# Editing a minibinder against a hexapeptide repeat transferase

The target is a transferase family hexapeptide repeat protein from Burkholderiaceae.

Target sequence: MAPYRFVYRLIVDWVMGIDIPCRVTLGRGVVLYHSVGIVINEAVKMGDGCIIRHGVTIGNKLGDDGESDPPTIGNRVEFGAGAIVIGDILIGDEAIIGAGSVVTRDVAPGAVVVGNPAREVARHAPRVR

Starting binder sequence: SKMDEYAKNPEALERLVHRRLIKTLMEARIGAKAAVDEIGGDSPEAREIKEDIDKIFNFLMSQAPEVAKAITKLLRFLHAKVKKEDQ

Predicted complex (target, then binder):
């Protein structure tokens, strides 16, 4: 058996997201304002310095193949009150999630998204910190 | 199979590879910084190391488009070989 079949399978499994769930990892300096009603899935990974306001939900999505991975969140992301961030999506560093927004797609670094479904309305260069 | 569908659309495959690469790098950055926190707490040394970790992974993520292109080429090459043998 040629080893290229093993390499092929590894890359395909990685690309297709056939993975093990992880435990929640929250970076330092995460600020919770009025933490009532904040729900974060236990497998969420979040970087440093994020700001999470009340009523924010961050979780995975159920699909035909079971639960998705939860969102992966970078550094210094702001979540407006009541924002909902759902699914296997990437939230880039210093993104701003508008209050009441429903985010089901990747958000570029420094992007400001609002609405249901959320759409980008602005973008700024991420700051060094 | 899903891979047979992606083989017909290499641009979509490359976007998928790129997205997965960014996700992997973001998760690794988070994990590395968490390990530093566990060892050094909120010390000045730990903060400096975490800044360096951010710099390293931000650089790696900036290279992700080129790496995704290379991985996509490799994956398409391997897929073609595997599919040919399975016929």
């Amino acid at each position: 058996m040629a080893p290229y079949r093993f390499v092929y399978r590894l890359i395909v499994d990685w690309v297709m997201g056939i993975d093990i769930p992880c435990r929640v990892t929250l970076g330092r300096g995460v600020v919770l304002y009025h933490s009532v009603g904040i729900v974060i899935n236990e497998a969420v990974k979040m970087g440093d310095g994020c700001i999470i306001r009340h009523g924010v939900t961050i979780g995975n999505k159920l699909g035909d193949d079971g639960e998705s991975d939860p969102p992966t969140i970078g550094n210094r992301v702001e979540f407006g009150a009541g924002a909902i961030v759902i699914g296997d999506i990437l939230i880039g560093d210093e993104a701003i999630i508008g209050a009441g927004s429903v985010v089901t797609r990747d958000v570029a670094p420094g992007a400001v998204v609002v609405g249901n479904p959320a759409r980008e309305v602005a973008r700024h260069a991420p700051r060094v910190r | 199979s899903k891979m047979d569908e992606y083989a017909k659309n290499p641009e979509a495959l490359e976007r998928l590879v790129h997205r997965r690469l960014i996700k992997t790098l973001m998760e690794a950055r988070i994990g590395a910084k968490a390990a530093v926190d566990e060892i050094g707490g909120d010390s000045p040394e730990a903060r400096e190391i975490k800044e360096d970790i951010d710099k390293i992974f931000n650089f790696l993520m900036s290279q992700a488009p080129e790496v995704a292109k290379a991985i996509t080429k490799l994956l398409r090459f391997l897929h073609a070989k595997v599919k040919k043998e399975d016929q």

All structures and binding effects here are computed predictions, not experimental measurements.

## Lysine 23 to glutamate, aspartate 54 to asparagine

Problem: Binder Lys23, in helix 2, forms salt bridges with target Asp69 and Asp88. Binder Asp54, in helix 3, hydrogen-bonds to target Asn75. How does this variant compare with the starting design, the first incumbent?

Solution: The pair is predicted to be deleterious, and no reliable pose emerges. Glutamate may be repelled by the aspartates, though neither edit is tested alone.

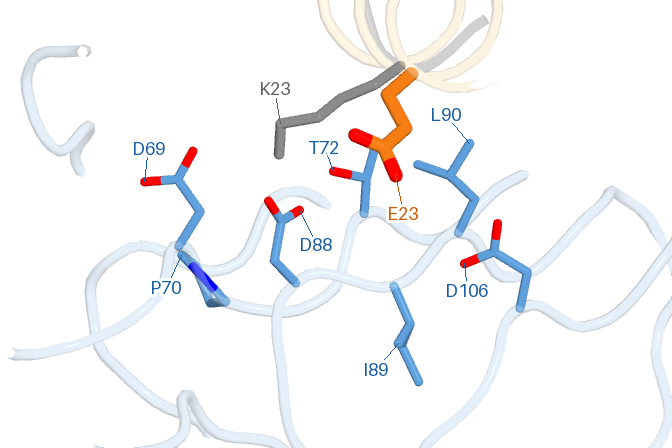
Lysine 23 to glutamate is overlaid on the incumbent's pose near target Asp69 and Asp88, with the old side chain gray, the new orange and the target blue. Only one of the repeated predictions is pictured each time, with dashes for its possible hydrogen bonds; a bond that most other predictions lack is treated as absent in the text.

## Aspartate 37 to tyrosine, aspartate 54 to threonine

Problem: Binder Asp37, in helix 2, pairs with target Arg28, while Asp54 bonds to target Asn75. Are these acids needed?

Solution: Replacing both is predicted to be neutral, so the incumbent stays. Tyr37 hydrogen-bonds to and packs against target Arg28, perhaps compensating for the salt bridge. Thr54 meets target Arg129.

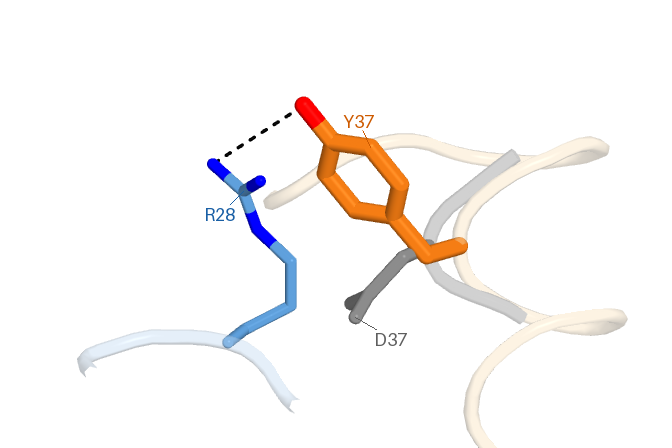
Aspartate 37 to tyrosine is shown with target Arg28.

## Arginine 20 to glycine, isoleucine 30 to tryptophan

Problem: In helix 2, binder Arg20 bonds to the backbone of target Trp14, and Ile30 rests on target Thr25, Lys45 and Met46. What follows from resizing both?

Solution: The variant is predicted to be deleterious and cannot be placed confidently. Glycine removes a side chain and may loosen the helix, while tryptophan may be too bulky.

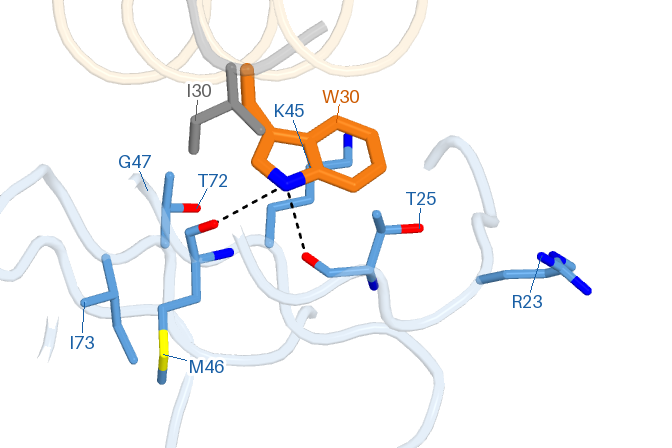
Isoleucine 30 to tryptophan is shown with target Thr25, Lys45 and Met46.

## Arginine 19 to asparagine, isoleucine 22 to tyrosine

Problem: Binder Arg19 bridges target Asp88 and Asp106, and both it and Ile22 lie against target Leu90. How do these helix 2 edits fare?

Solution: They are predicted to be deleterious, leaving the pose uncertain. Short, uncharged asparagine cannot form those salt bridges, and tyrosine may fit poorly.

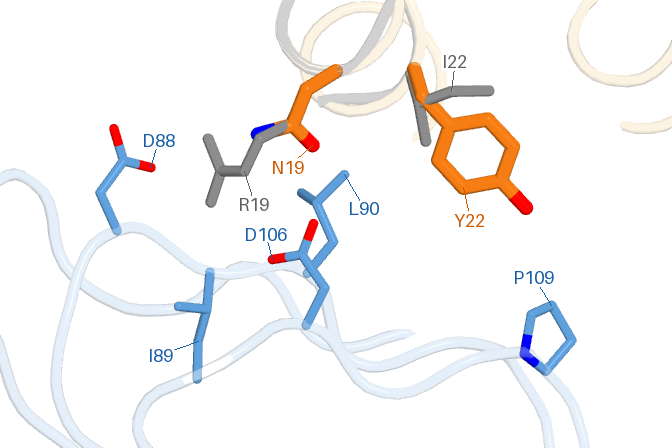
Arginine 19 to asparagine and isoleucine 22 to tyrosine are shown with target Asp88, Leu90 and Asp106.

## Glutamate 27 to leucine, aspartate 42 to glutamate, leucine 74 to aspartate

Problem: Binder Glu27 (helix 2) leans on target Lys45, Asp42 (a loop) grazes target Arg28, and Leu74 (helix 3) touches target Ile11. What is the net effect?

Solution: The combination is predicted to be neutral and is set aside. Leu27 adds packing on target Thr72, possibly offsetting the lack of stable contacts from Glu42 and Asp74.

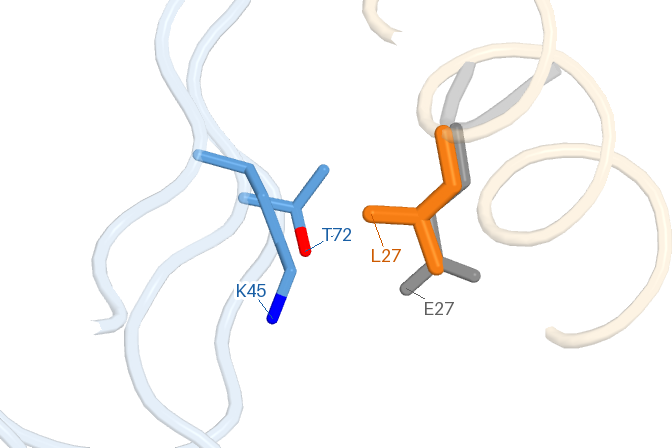
Glutamate 27 to leucine is shown with target Lys45 and Thr72.

## Lysine 2 to glutamate, lysine 23 to arginine, glutamate 27 to serine

Problem: Binder Lys2, in helix 1, brushes target Met16. Lys23 pairs with target Asp69 and Asp88, and Glu27 contacts target Lys45. Does the incumbent change?

Solution: It stays, as the variant is predicted to be neutral. Arg23 keeps both salt bridges and adds target Asp19, suggesting that either positive residue suits this acidic patch. Glu2 and Ser27 make only glancing contact.

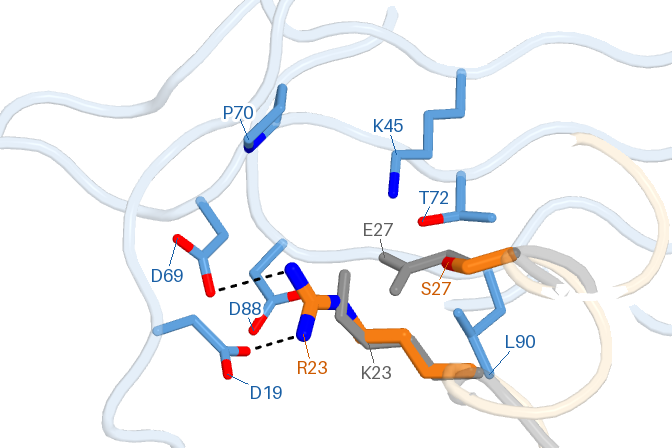
Lysine 23 to arginine and glutamate 27 to serine are shown with target Asp19, Lys45, Asp69 and Asp88.

## Glutamate 27 to isoleucine, valine 82 to isoleucine

Problem: Binder Glu27 lies against target Lys45, and Val82, in helix 3, against target Tyr4, Arg5 and Tyr8. What do two isoleucines do?

Solution: The pair is predicted to be beneficial and becomes the incumbent. Ile27 only skims target Lys45 and Thr72. Ile82 keeps the same partners and may fill the space better, but its share is unknown.

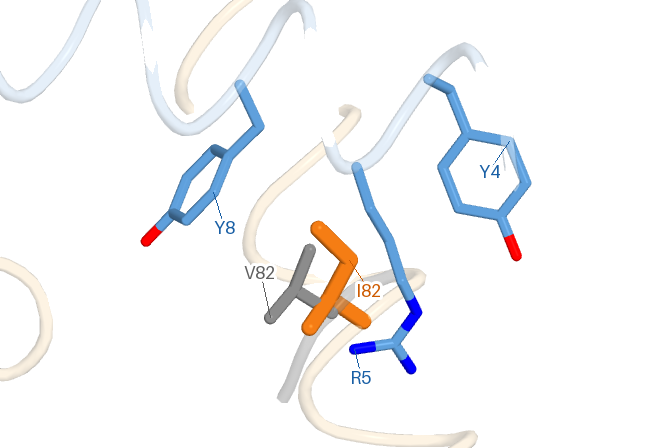
Valine 82 to isoleucine is shown with target Tyr4, Arg5 and Tyr8.

## Isoleucine 30 to leucine, glycine 31 to asparagine

Problem: Binder Ile30 contacts target Thr25, Lys45 and Met46, while neighboring Gly31 has no stable partner. Do the edits matter?

Solution: Together they are predicted to be neutral and are not kept. Leu30 retains only target Lys45, and Asn31 grazes target Cys22. Added packing elsewhere may balance the losses.

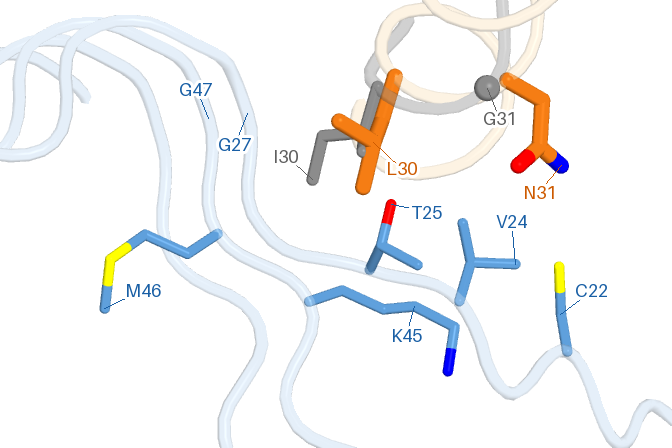
Isoleucine 30 to leucine and glycine 31 to asparagine are shown with target Cys22, Thr25, Lys45 and Met46.

## Arginine 29 to threonine, isoleucine 71 to tryptophan, histidine 79 to alanine

Problem: Binder Arg29 (helix 2) pairs with target Asp93. In helix 3, Ile71 rests on target Trp14 and His79 hydrogen-bonds to target Tyr8. How does this variant fare?

Solution: It is predicted to be strongly deleterious, with no dependable pose. Lost polar contacts or crowding at target Trp14 could each be responsible.

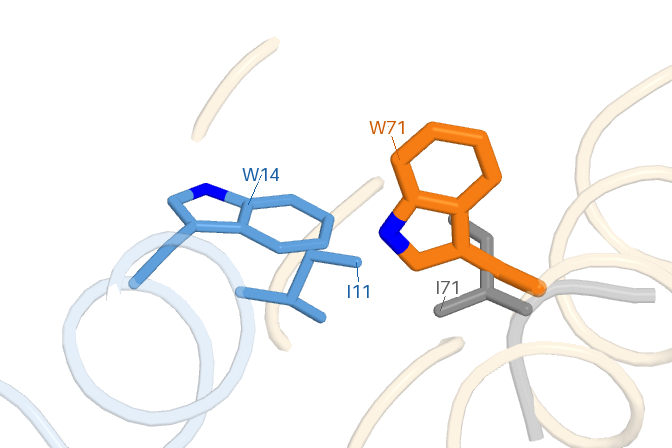
Isoleucine 71 to tryptophan is shown with target Ile11 and Trp14.

## Leucine 21 to glutamine, isoleucine 30 to leucine

Problem: Binder Leu21, in helix 2, contacts target Trp14, and Ile30 sits on target Thr25, Lys45 and Met46. What happens when Leu30 accompanies Gln21?

Solution: This pairing is predicted to be beneficial, giving a new incumbent. Gln21 still contacts target Trp14, Leu30 packs against target Val24 and Lys45, and binder Thr24 and Ile27 gain packing. Helix 2 may sit more snugly, although Leu30 brought no predicted gain alongside Asn31.

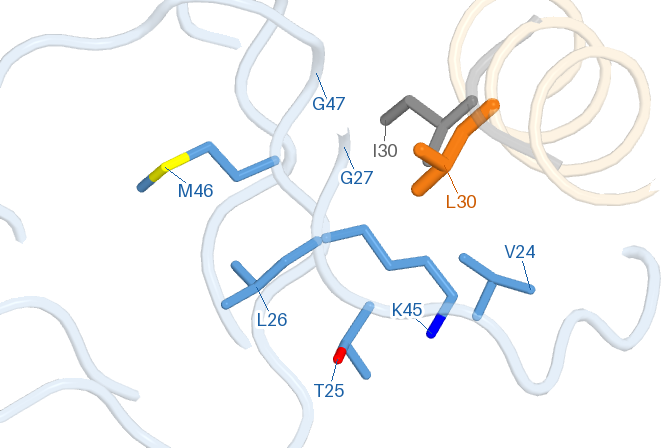
Isoleucine 30 to leucine is shown with target Val24 and Lys45.

## Leucine 30 to glutamine, glutamate 85 to valine

Problem: Binder Leu30 rests on target Val24 and Lys45. Glu85, in helix 3, hydrogen-bonds to target Tyr4 and pairs with target Arg5. Can their polarities be swapped?

Solution: The swap is predicted to be deleterious. Gln30 only skims the target's loops, and Val85 cannot make glutamate's polar bonds. Both losses plausibly contribute.

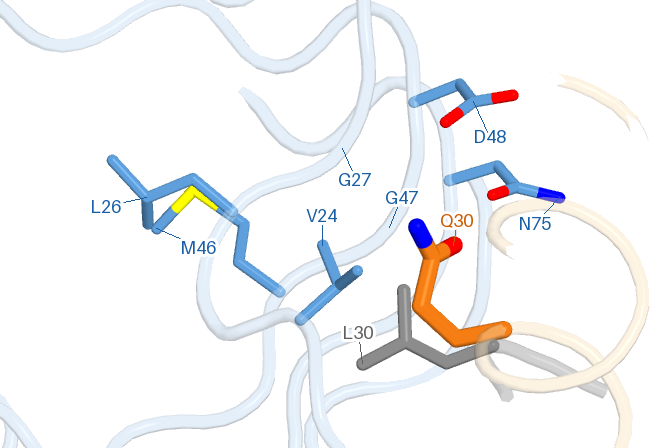
Leucine 30 to glutamine is shown with target Val24, Met46 and Asp48.

## Lysine 2 to glutamate, histidine 18 to tyrosine, glycine 31 to serine

Problem: Binder Lys2 grazes target Met16, His18 (helix 2) has no lasting contact, and Gly31 brushes target Cys22. What do these edits bring?

Solution: The variant is predicted to be deleterious. Ser31 lightly touches target Pro21 and Cys22, while Glu2 and Tyr18 add nothing. The contacts offer no clear explanation.

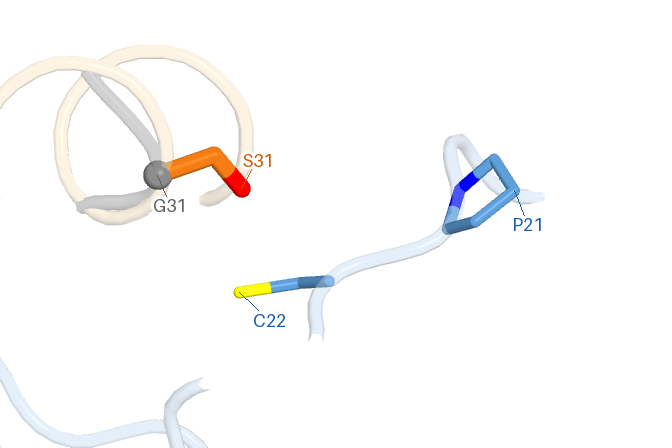
Glycine 31 to serine is shown with target Pro21 and Cys22.

## Isoleucine 27 to glutamate, aspartate 37 to serine, isoleucine 82 to valine

Problem: Binder Ile27 now packs against target Cys22 and Lys45, Asp37 pairs with target Arg28, and Ile82 contacts target Tyr4, Arg5 and Tyr8. What follows from two reversions and a serine?

Solution: The set is predicted to be strongly deleterious, even though Glu27 forms a salt bridge with target Lys45. Ser37 keeps only a hydrogen bond to target Arg28, and Val82 retains its partners. Reduced packing along helix 2 may outweigh the new bridge.

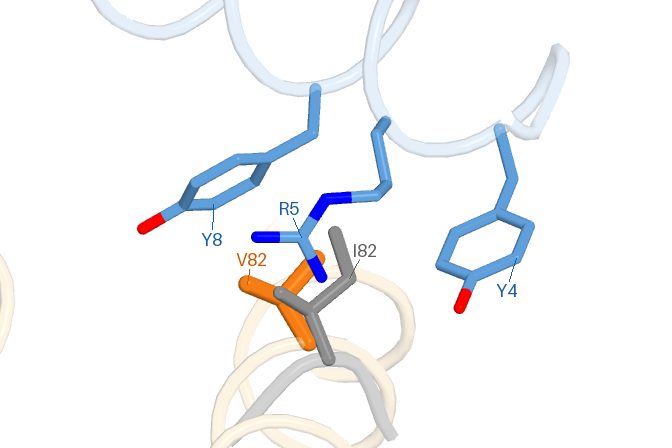
Isoleucine 82 to valine is shown with target Tyr4, Arg5 and Tyr8.

## Glycine 31 to serine, leucine 75 to glutamine

Problem: Binder Gly31 skims target Cys22, and Leu75, in helix 3, lies against target Tyr8 and Ile11. How do polar replacements fare?

Solution: They are predicted to be strongly deleterious, and the pose becomes unreliable. An amide probably suits this hydrophobic patch poorly, though Ser31 may also contribute.

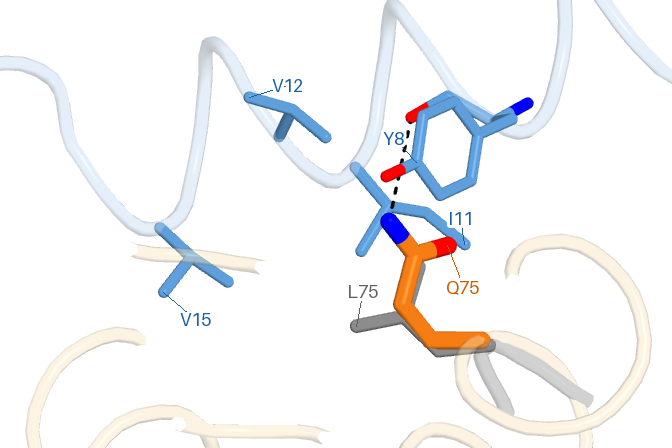
Leucine 75 to glutamine is shown with target Tyr8, Ile11, Val12 and Val15.

## Leucine 16 to isoleucine, leucine 75 to asparagine, aspartate 86 to leucine

Problem: Binder Leu16 (helix 2) touches target Val15, Leu75 contacts target Tyr8 and Ile11, and Asp86 (helix 3) pairs with target Arg5. What is the outcome?

Solution: This variant is predicted to be strongly deleterious and lacks a trustworthy pose. It again puts an amide against the hydrophobic patch, and it removes a salt bridge as well.

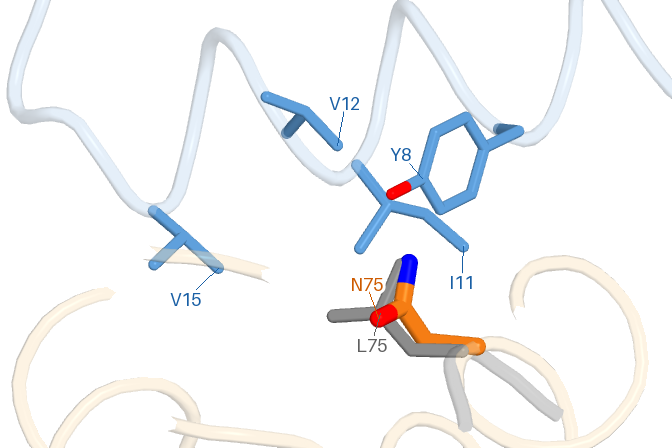
Leucine 75 to asparagine is shown with target Tyr8, Ile11, Val12 and Val15.

## Glutamate 14 to glutamine, alanine 35 to aspartate, glutamate 51 to alanine

Problem: Binder Glu14 and Ala35 (helix 2) and Glu51 (helix 3) have no consistent target contacts. Can editing them matter?

Solution: The trio is predicted to be strongly beneficial and becomes the incumbent. Asp35 forms a salt bridge with target Arg23, and binder Arg20 and Lys23 gain packing on target Ile20. The bridge is a plausible cause, but Gln14 and Ala51, still out of contact, could help indirectly.

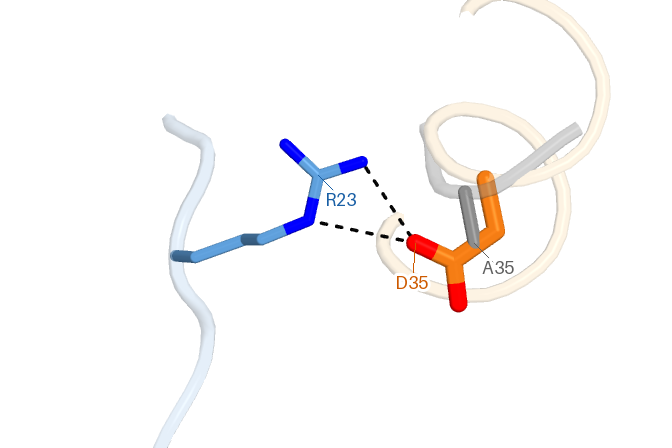
Alanine 35 to aspartate is shown with target Arg23.

## Glycine 31 to asparagine, aspartate 37 to serine

Problem: Binder Gly31 grazes target Cys22 and Val24, and Asp37 pairs with target Arg28. How does this variant compare?

Solution: It is predicted to be strongly deleterious, with no credible pose. Serine may engage target Arg28 less well than aspartate or tyrosine. Asn31 was tolerated earlier, so any crowding would depend on the surrounding edits.

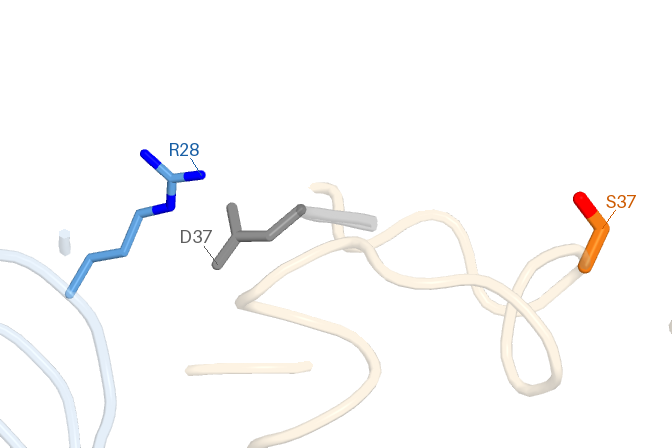
Aspartate 37 to serine is overlaid on the incumbent's pose near target Arg28.

## What this target wants from a binder

The best design is the last incumbent, which has a confidently modelled interface and is predicted to improve greatly on the start. It carries Gln14, Gln21, Ile27, Leu30, Asp35, Ala51 and Ile82.

Final binder sequence: SKMDEYAKNPEALQRLVHRRQIKTLMIARLGAKADVDEIGGDSPEAREIKADIDKIFNFLMSQAPEVAKAITKLLRFLHAKIKKEDQ

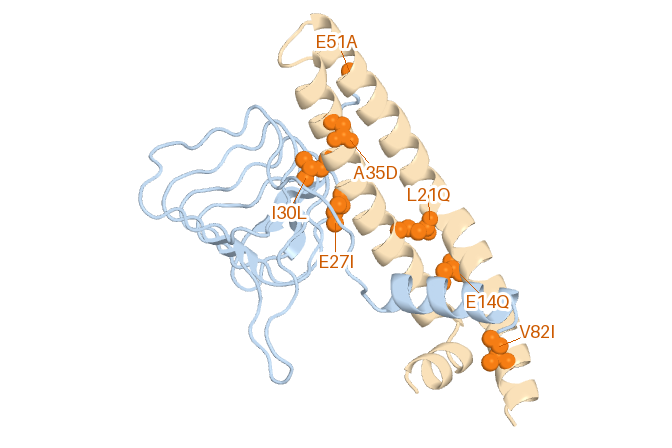
The final complex shows the target in pale blue, the binder in pale orange and the changed side chains as orange spheres.

Because edits always come in groups, single-position preferences are inferences. The predictions favor hydrophobic side chains at binder positions 71, 75 and 82, against the target helix bearing Tyr4, Tyr8, Ile11 and Trp14. Binder Arg20 and His79 add hydrogen bonds there. Against the target loops around Cys22, Val24 and Lys45, they favor medium-sized aliphatic residues at binder 27 and 30.

They also favor complementary charges. Positive residues at binder 19, 23 and 29 meet target Asp69, Asp88, Asp93 and Asp106, while acids at binder 35, 37, 85 and 86 meet target Arg23, Arg28 and Arg5.

The predictions argue against an acid at binder 23, tryptophan at 30 or 71, amides at 30 or 75, and serine at 37. Glycine remains the safest choice at 31.